Question and answer: a nanobody on the strand face of a DUF2283 domain

The site poses a mixed chemical problem. Acidic side chains crowd a surface that also exposes greasy and aromatic ones, with only a little positive charge nearby. A binder has to answer the negative charge, cover the oily patches and satisfy the polar groups of the backbone, all with a few short loops.

The target is a bacterial DUF2283 domain-containing protein, and the binder is a nanobody, a single antibody domain that makes contact mainly through three loops, CDR1, CDR2 and CDR3. Residues are numbered sequentially along each chain as shown, not by an antibody scheme.

Target sequence: MKIIYYSEDDIIYIDLQDKPSMESEEVSPGIVIDFDENGVPVGIEISNASQKVRFKDLEIINLPISDFIFKKAA

Starting nanobody: QVQLVESGGGLVRPGGSLRLSCAASGSTSSIFVMGWYRQAPGKQRELVARIPDGGGTVYADSVKGRFTISRDNAKNAVYLQMNSLKPEDTAVYYCNALTDGDDPGSYWGQGTQVTVSS

A model of the two together, with the target as the first chain:
């Protein structure tokens, strides 16, 4: 799973499945879910993210991941 | 890298129409979504329309039924047909493309001015 912030766009993208998107649905203003051909969610887009999400800290609790990779944008 | 070039902006009277074009060049195979944004003076940039490479268009509520986004994959181009234009549609319109893969990126055109005035 990737969490990407596009700072010039003010968009958070959450890549759930590393798969192509075949269909998209806006589930509320500025929040879009992308689906594959079988209707499985593959991504979440949050537009105007700084107005919807408070970015003070990121807490990850009980997520069963084997690796953590943090990349800073230049 | 991706370069985006907008065209088609101009001055129209209320009720008029314009068609914006955005041509993408460079590493276009990694583009997974393209869209149009606009920014009026003193306002934040807002989404107008979004089109992923698989389809499933999304529109801002203020433009639904009046604007249509379309994509020509053979030309790596995206278009915005704007009908029934209103003075509140006056803004600079920007094309945007998001890339995925190992080095995700966001790319913007220079913008094209749309002015709706009587």
């Amino acid at each position: 799973m990737k969490i990407i912030y596009y700072s010039e766009d003010d968009i958070i993208y959450i890549d759930l499945q590393d798969k192509p998107s075949m269909e998209s649905e806006e589930v509320s203003p500025g929040i879009v879910i992308d689906f594959d051909e079988n209707g499985v969610p593959v991504g979440i887009e949050i537009s105007n993210a700084s107005q919807k999400v408070r970015f003070k800290d990121l807490e990850i609790i009980n997520l069963p991941i084997s690796d953590f990779i943090f990349k800073k944008a230049a | 890298q991706v370069q985006l070039v907008e065209s088609g902006g101009g001055l129209v009277r209320p009720g008029g129409s314009l068609r914006l074009s955005c041509a993408a060049s460079g590493s276009t195979s990694s583009i997974f979504v393209m869209g149009w944004y606009r920014q009026a003076p003193g306002k934040q940039r807002e989404l107008v329309a979004r089109i992923p490479d698989g389809g499933g268009t999304v529109y801002a509520d203020s433009v639904k039924g009046r604007f249509t986004i379309s994509r020509d994959n053979a030309k790596n181009a995206v278009y915005l047909q704007m009908n029934s234009l209103k003075p509140e549609d006056t803004a600079v319109y920007y094309c945007n493309a998001l890339t995925d893969g190992d080095d995700p990126g966001s790319y913007w055109g220079q913008g094209t001015q749309v002015t709706v005035s009587s």

All structures here are computed models, and the direction of every binding change is a computational prediction that no measurement has confirmed. The parent sequence is the best design so far, and each mutant is compared with it.

On the target, the acidic residues at the site include Asp9, Asp15, Glu25, Glu26, Asp34 and Glu45. The oily and aromatic ones include Ile4, Tyr6, Tyr13 and Val32, while Lys2 and Lys71 carry positive charge.

1. Q: The starting nanobody has a proline in the middle of CDR2. What happens with the change p.Pro52Ser? A: Predicted binding is greatly improved, and serine is carried forward. The model of the start is too uncertain to show what Pro52 does. In the mutant, the Ser52 side chain hydrogen-bonds to both the backbone and the side chain of target Ser21. A likely reason is that serine brings a hydroxyl group, which proline lacks.

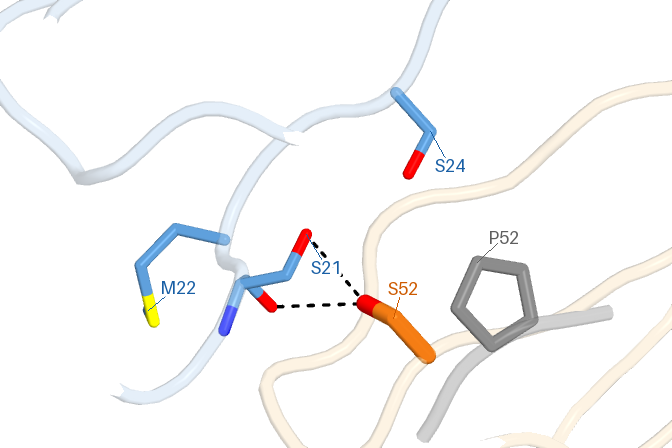
Close-up of p.Pro52Ser, with the old side chain in gray, the new one in orange and target residues Ser21, Met22 and Ser24 in blue. In every panel, a dashed line is a polar contact in that particular model; only those that persist from model to model count as bonds in the text.

2. Q: What do p.Ser52Thr in CDR2 and p.Asp100Asn in CDR3 do together? A: This mutant outperforms the parent sequence in silico, and both changes are kept. Thr52 still hydrogen-bonds to the backbone of target Ser21 and now rests against that residue, though the bond to its side chain is gone. At position 100, an aspartate close to target Asp15 gives way to a neutral asparagine whose backbone hydrogen-bonds to target Lys2. Relief of the repulsion between like charges may help, even though binder Asp102 loses its salt bridge with target Lys71. The two effects cannot be separated.

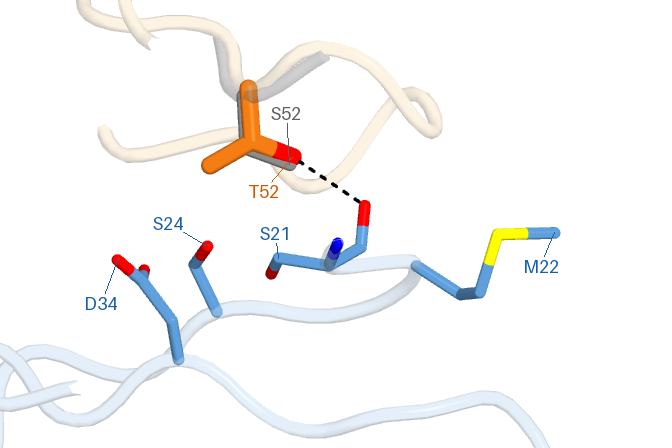
Close-up of p.Ser52Thr, with target residues Ser21, Met22, Ser24 and Asp34.

3. Q: Three changes arrive at once: p.Gly54Leu in CDR2, with p.Asn100Glu and p.Gly105Trp in CDR3. How does the mutant fare? A: It is predicted to bind far more weakly, so the parent sequence stands. In the parent, Gly54 shares a backbone-to-backbone hydrogen bond with target Ser21, the backbone of Asn100 bonds to target Lys2, and Gly105 only grazes target Tyr6. The mutant's placement is too uncertain for its new contacts to be read. Glutamate would return negative charge to the neighborhood of target Asp15, which may contribute, but no single change can be blamed.

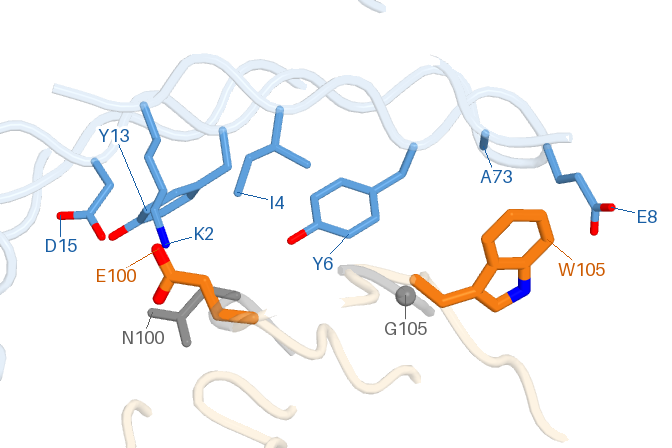
Close-up of p.Asn100Glu and p.Gly105Trp, with target residues Lys2, Ile4, Tyr6, Glu8, Tyr13, Asp15 and Ala73.

4. Q: What follows from p.Gly56Glu in CDR2 plus p.Gly105Ile in CDR3? A: Predicted binding is sharply reduced, and neither change is kept. Gly56 had paired backbone to backbone with target Met22. Glu56 instead lies against target Ser24, Glu25 and Val32, and its side chain hydrogen-bonds to the backbone of Glu26, whose own negative charge sits close by. Ile105 grazes target Tyr6 much as glycine did. The whole binder also shifts, costing Arg50 its salt bridge with target Asp34 and Thr52 its contacts with Ser21. Adding an acid beside acids is a plausible part of the problem, but the pair was not separated.

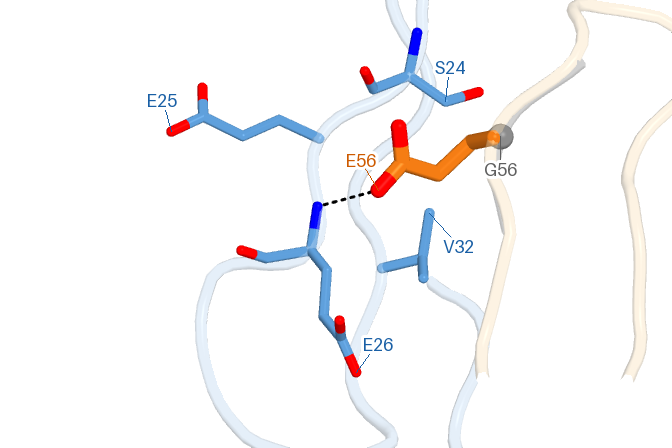
Close-up of p.Gly56Glu, with the old binder laid onto the new pose and target residues Ser24, Glu25, Glu26 and Val32.

5. Q: Three conservative changes come together: p.Val33Ile in CDR1, p.Val58Ile in CDR2 and p.Asp103Glu in CDR3. Does so little chemistry matter? A: Predicted binding is improved, and all three enter the parent sequence. Ile33 now reaches target Tyr13, where valine had no steady contact. Ile58 keeps valine's contacts with target Ser24, Glu25 and Val32 and adds Glu26. Residue 103 has no steady contact before or after. The slightly larger oily side chains probably cover more surface, though the credit cannot be divided among the three.

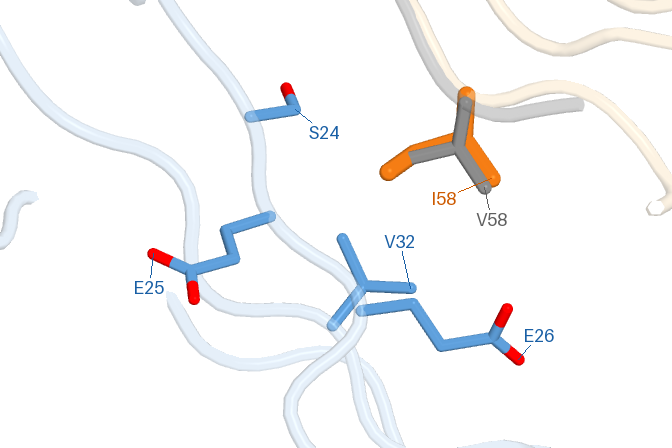
Close-up of p.Val58Ile, with target residues Ser24, Glu25, Glu26 and Val32.

6. Q: CDR2 carries an aspartate at position 53. What if its side chain is removed, as in p.Asp53Gly? A: The mutant underperforms in silico, and aspartate stays. Asp53 lies against target Pro20, and its side chain hydrogen-bonds to the backbone of target Ser21. Gly53 keeps only a faint touch on Ser21. With no side chain, glycine cannot replace that bond, which probably accounts for the loss.

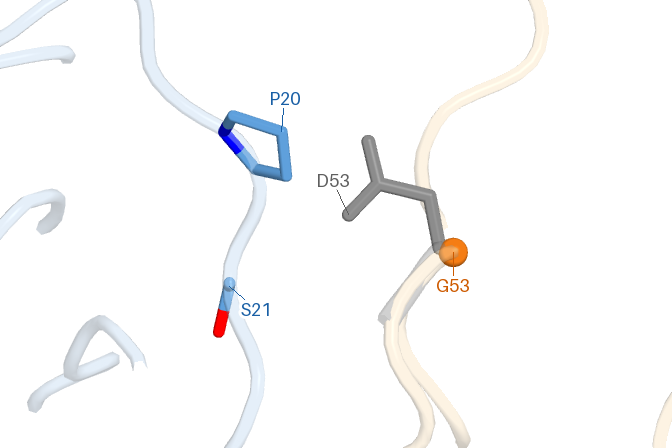
Close-up of p.Asp53Gly, with target residues Pro20 and Ser21.

7. Q: What of p.Asp53Ser and p.Thr57Pro in CDR2, joined by p.Pro104Ala in CDR3? A: Predicted binding is much reduced, and the parent sequence is unchanged. Ser53 has no steady contact in place of aspartate's two. Pro57 grazes target Ser24 just as threonine did. Ala104 still meets target Ile4 but loses Tyr6, as a smaller side chain might. Elsewhere, Asp102 regains its salt bridge with target Lys71, while Gly56 loses its backbone bond to Met22 and Trp108 its hydrogen bond to Asp9. The share of each change is unknown.

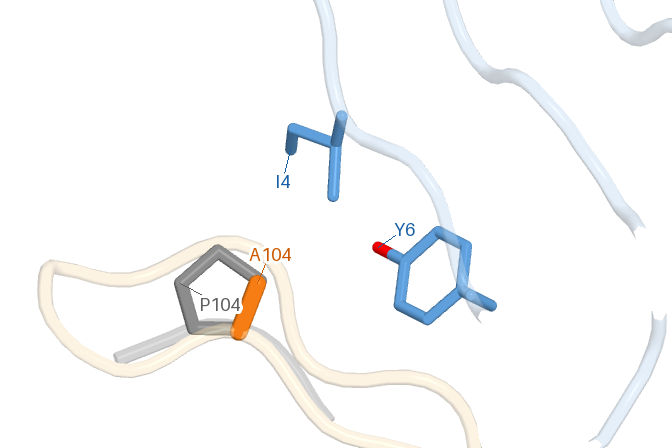
Close-up of p.Pro104Ala, with target residues Ile4 and Tyr6.

8. Q: How does the nanobody respond to p.Ile33Asn in CDR1, p.Asp53Tyr in CDR2 and p.Asn100Trp in CDR3? A: It is predicted to bind far more weakly, and none of the three is retained. Asn33 trades contact with target Tyr13 for a hydrogen bond to Glu45. Tyr53 only brushes Ser21, and Trp100 settles against target Asp18 in place of asparagine's backbone bond to Lys2. The pose moves, and Arg50 loses its salt bridges with target Asp34 and Glu45. Losing that charge pairing on an acidic surface is a likely cost, but its origin among the three changes is unclear.

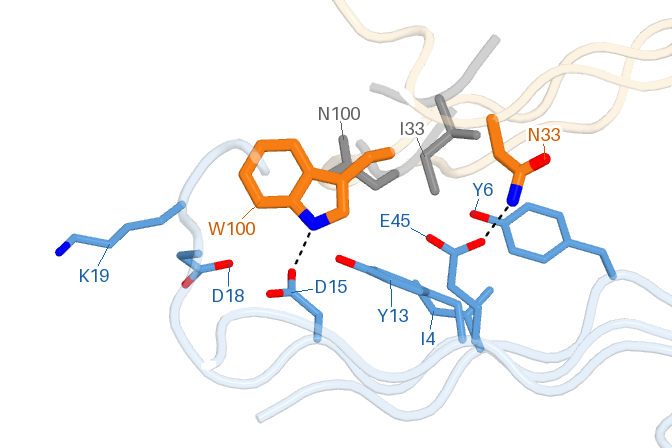
Close-up of p.Asn100Trp and p.Ile33Asn, with target residues Ile4, Tyr6, Tyr13, Asp15, Asp18, Lys19 and Glu45.

9. Q: What is the effect of p.Asp53Gln + p.Ile58Met in CDR2 with p.Leu98Glu in CDR3? A: Predicted binding falls steeply, and the parent sequence remains in place. There, Asp53 holds target Pro20 and Ser21, Ile58 covers Ser24, Glu25, Glu26 and Val32, and Leu98 lies against Tyr6. The mutant's modelled position is not reliable enough to say what replaces these contacts. Swapping an oily leucine for a charged glutamate beside an aromatic ring is a plausible contributor, but the changes were not tested apart.

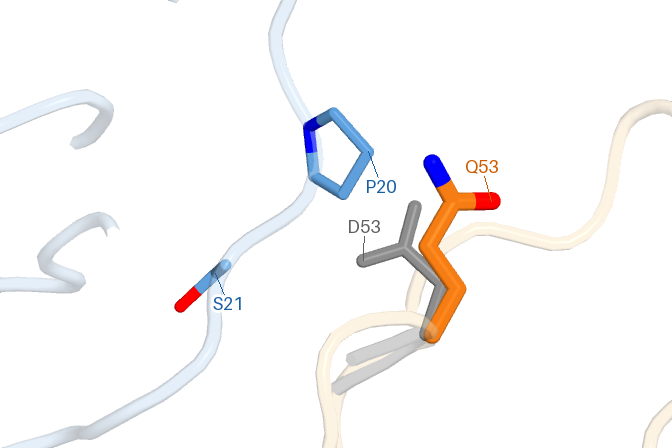
Close-up of p.Asp53Gln, with the variant laid onto the earlier design's pose and target residues Pro20 and Ser21.

10. Q: Position 58 in CDR2 lies near target acids. Does a positive charge there, p.Ile58Lys, suit the site? A: The mutant is predicted to bind far more weakly, and isoleucine stays. Lys58 does form a salt bridge with target Glu26 and still touches Val32, but isoleucine's contacts with Ser24 and Glu25 are gone. Arg50 also no longer lies against target Glu45, and Trp108 loses its hydrogen bond to Asp9. The likely lesson is that one salt bridge does not repay the loss of a snug oily contact here.

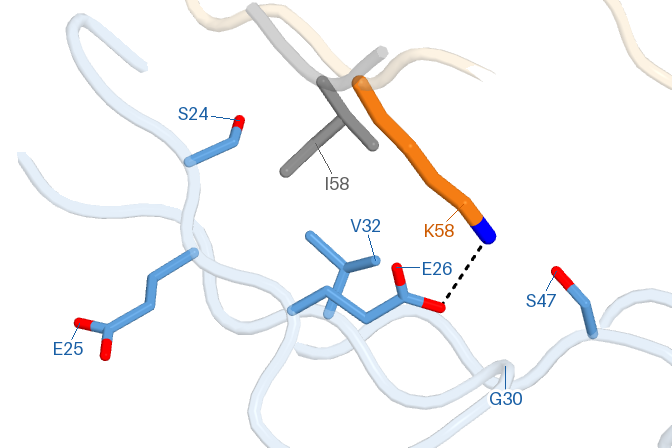
Close-up of p.Ile58Lys, with target residues Ser24, Glu25, Glu26, Gly30, Val32 and Ser47.

11. Q: CDR2 has three glycines in a row. What does a bulky side chain on the middle one, p.Gly55Ile, bring? A: Predicted binding is heavily reduced, and glycine is kept. Position 55 itself changes little, lightly touching target Ser21 and Met22 in both models. Its neighbors suffer: Asp53 loses its hydrogen bond to the backbone of Ser21, and Gly56 loses its backbone pairing with Met22. The added bulk probably disturbs the loop around it.

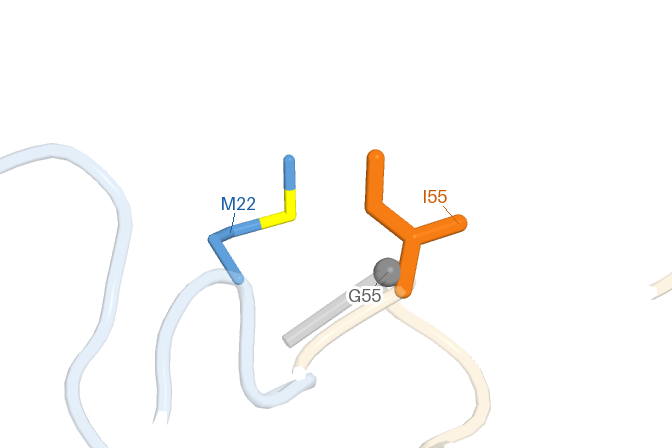
Close-up of p.Gly55Ile, with target residue Met22.

12. Q: What do p.Gly56Asp and p.Ile58Val, both in CDR2, do as a pair? A: This mutant greatly underperforms the parent sequence in silico, and both changes are dropped. The parent has Gly56 paired through its backbone with target Met22, and Ile58 against Ser24, Glu25, Glu26 and Val32. The mutant's pose is too doubtful to supply new contacts. An extra negative charge close to target acids may be unfavorable, but the result belongs to the pair.

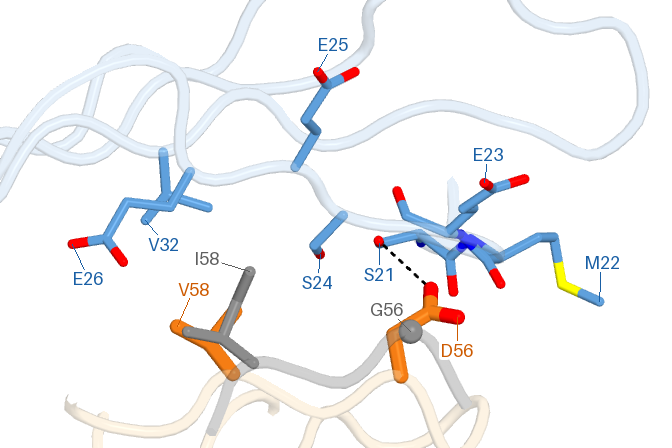
Close-up of p.Gly56Asp and p.Ile58Val, with target residues Ser21, Met22, Glu23, Ser24, Glu25, Glu26 and Val32.

13. Q: What happens with p.Phe32Tyr in CDR1, p.Arg50Met at the start of CDR2 and p.Thr57Ile later in that loop? A: Predicted binding drops by a wide margin, and the parent sequence is not altered. Tyr32 gains neighbors, touching target Tyr6 and Glu45 as well as Tyr13. Met50, however, only skims Ile11, Glu45 and Ser47, where arginine had salt bridges to Asp34 and Glu45. Ile57 brushes Glu26 instead of Ser24. The pose shifts, and Thr52 loses its contacts with Ser21. Loss of the positive charge is a reasonable suspect, not an isolated cause.

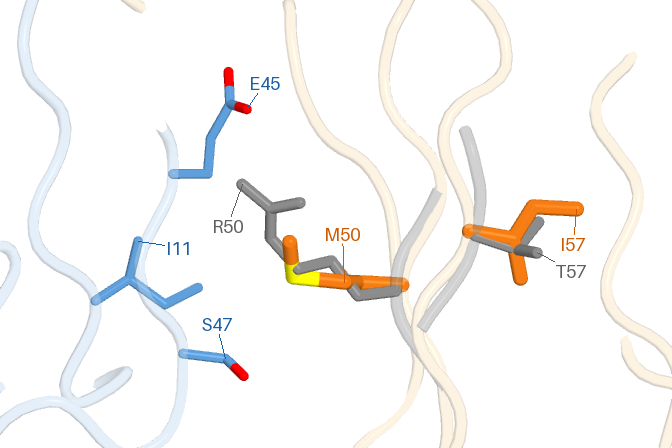
Close-up of p.Arg50Met and p.Thr57Ile, with the old binder laid onto the new pose and target residues Ile11, Glu45 and Ser47.

14. Q: Asparagine is nearly the same size as aspartate but carries no charge. Is p.Asp53Asn an adequate stand-in in CDR2? A: The mutant is predicted to bind more weakly, and aspartate remains. Asn53 only lightly touches target Pro20 and Ser21, without the side-chain hydrogen bond to the Ser21 backbone. Arg50 gains a hydrogen bond to Ser24 but no longer lies against Glu45, and Gly56 loses its backbone bond to Met22. The charged group probably holds this spot better than a neutral one of similar size.

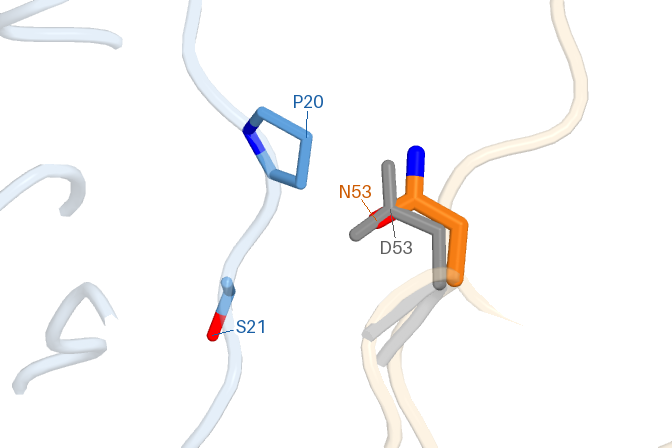
Close-up of p.Asp53Asn, with target residues Pro20 and Ser21.

15. Q: How do p.Ile58Val in CDR2 and p.Asn100Tyr in CDR3 combine? A: Predicted binding is reduced, and neither change is adopted. Val58 keeps target Ser24 and Val32 but gives up Glu25 and Glu26. Tyr100 loses asparagine's backbone bond to Lys2, yet it lies against Lys2, Ile4 and Asp15 and hydrogen-bonds to Asp15. Asp102 also regains its salt bridge with Lys71. The smaller oily side chain may cost something, but the contacts as a whole do not explain the decline.

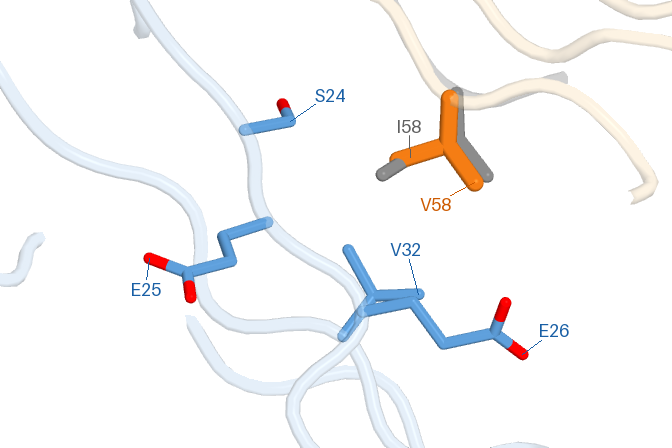
Close-up of p.Ile58Val, with target residues Ser24, Glu25, Glu26 and Val32.

16. Q: What if the aromatic ring in CDR1 is replaced by a small oily side chain, p.Phe32Val? A: The mutant underperforms the parent sequence in silico, and phenylalanine is retained. Phe32 lies against target Tyr13, while Val32 has no steady contact. Valine is smaller and has no ring, so it probably cannot fill the same space beside the tyrosine.

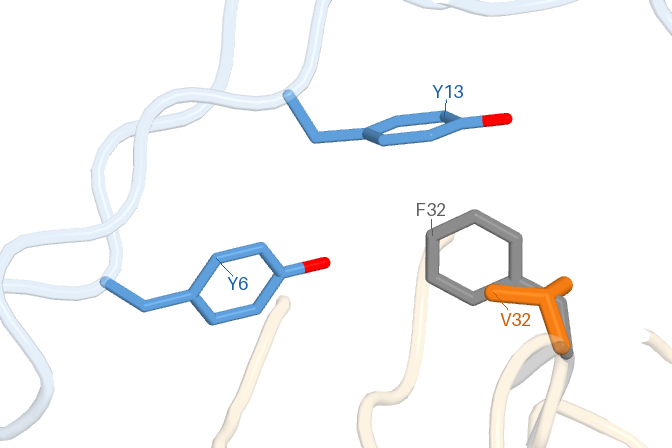
Close-up of p.Phe32Val, with target residues Tyr6 and Tyr13.

17. Q: Arginine is longer than lysine and also positive. How does p.Ile58Arg behave in CDR2? A: Predicted binding is far weaker, and isoleucine holds its place. Arg58 makes a salt bridge with target Glu26 and touches Val32, but the contacts with Ser24 and Glu25 disappear. Phe32 gains Tyr6, while Ile33 loses Tyr13 and Arg50 leaves Glu45. As with lysine, a charged side chain seems a poor exchange for an oily one here.

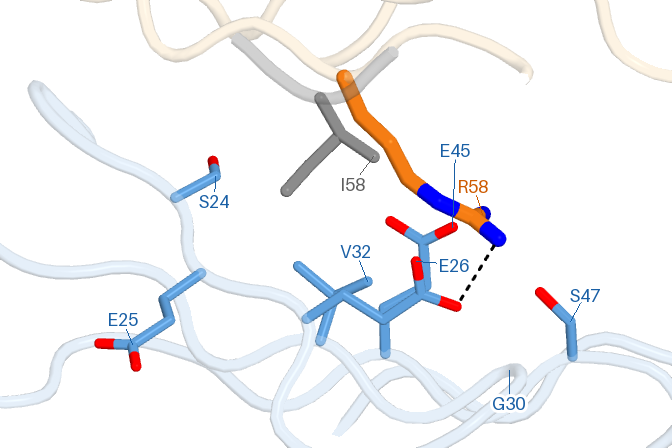
Close-up of p.Ile58Arg, with target residues Ser24, Glu25, Glu26, Gly30, Val32, Glu45 and Ser47.

The overall best is the parent sequence formed in the fifth mutant. Relative to the start it carries p.Val33Ile + p.Pro52Thr + p.Val58Ile + p.Asp100Asn + p.Asp103Glu, and it is predicted to bind far more tightly.

Final nanobody: QVQLVESGGGLVRPGGSLRLSCAASGSTSSIFIMGWYRQAPGKQRELVARITDGGGTIYADSVKGRFTISRDNAKNAVYLQMNSLKPEDTAVYYCNALTNGDEPGSYWGQGTQVTVSS

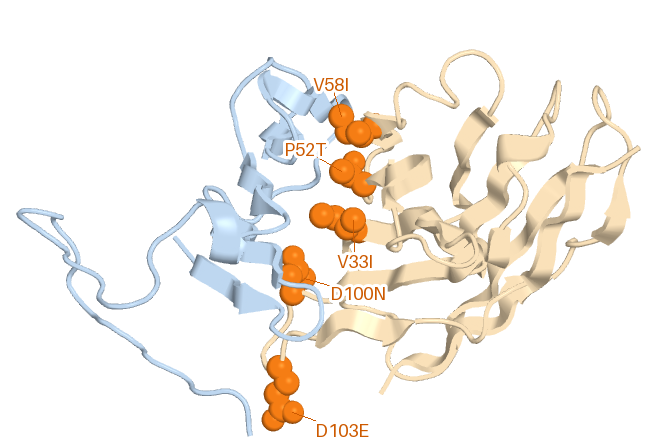
The whole final complex, with the target in pale blue, the binder in pale orange and the side chains that differ from the start as orange spheres.

What does this target want from a binder? The predictions favor a CDR2 that does most of the work. Position 58 needs an uncharged, oily side chain: lysine and arginine each fail alone despite gaining a salt bridge. Isoleucine looks better than valine, though valine was only compared alongside other changes. Position 53 favors aspartate, since glycine and asparagine each weaken predicted binding alone. Position 52 favors a small hydroxyl side chain over proline, with serine and threonine not cleanly separated.

The glycines at 54 to 56 are best left alone. Only the change at 55 was tested by itself, but 54 and 56 make backbone bonds to target Ser21 and Met22. Arg50 answers target Asp34 and Glu45, and a positive charge there looks valuable, although it was replaced only in company.

In CDR1, position 32 favors phenylalanine over valine, and an oily residue at 33 appears to suit target Tyr13. In CDR3, Leu98 and Pro104 cover target Tyr6, with Pro104 also reaching Ile4. A neutral asparagine at 100 is the safest choice seen, though its replacements were never tested alone. Ser106 and Trp108 also contact the target in the model but were never varied.

The predictions advise against charge at position 58, bulk at glycine 55 and loss of the aspartate at 53. They also suggest caution about new acids near the target's own, at positions 56 and 100. Asp53 shows that this is no blanket rule: a negative charge can serve well where it meets the backbone of Ser21.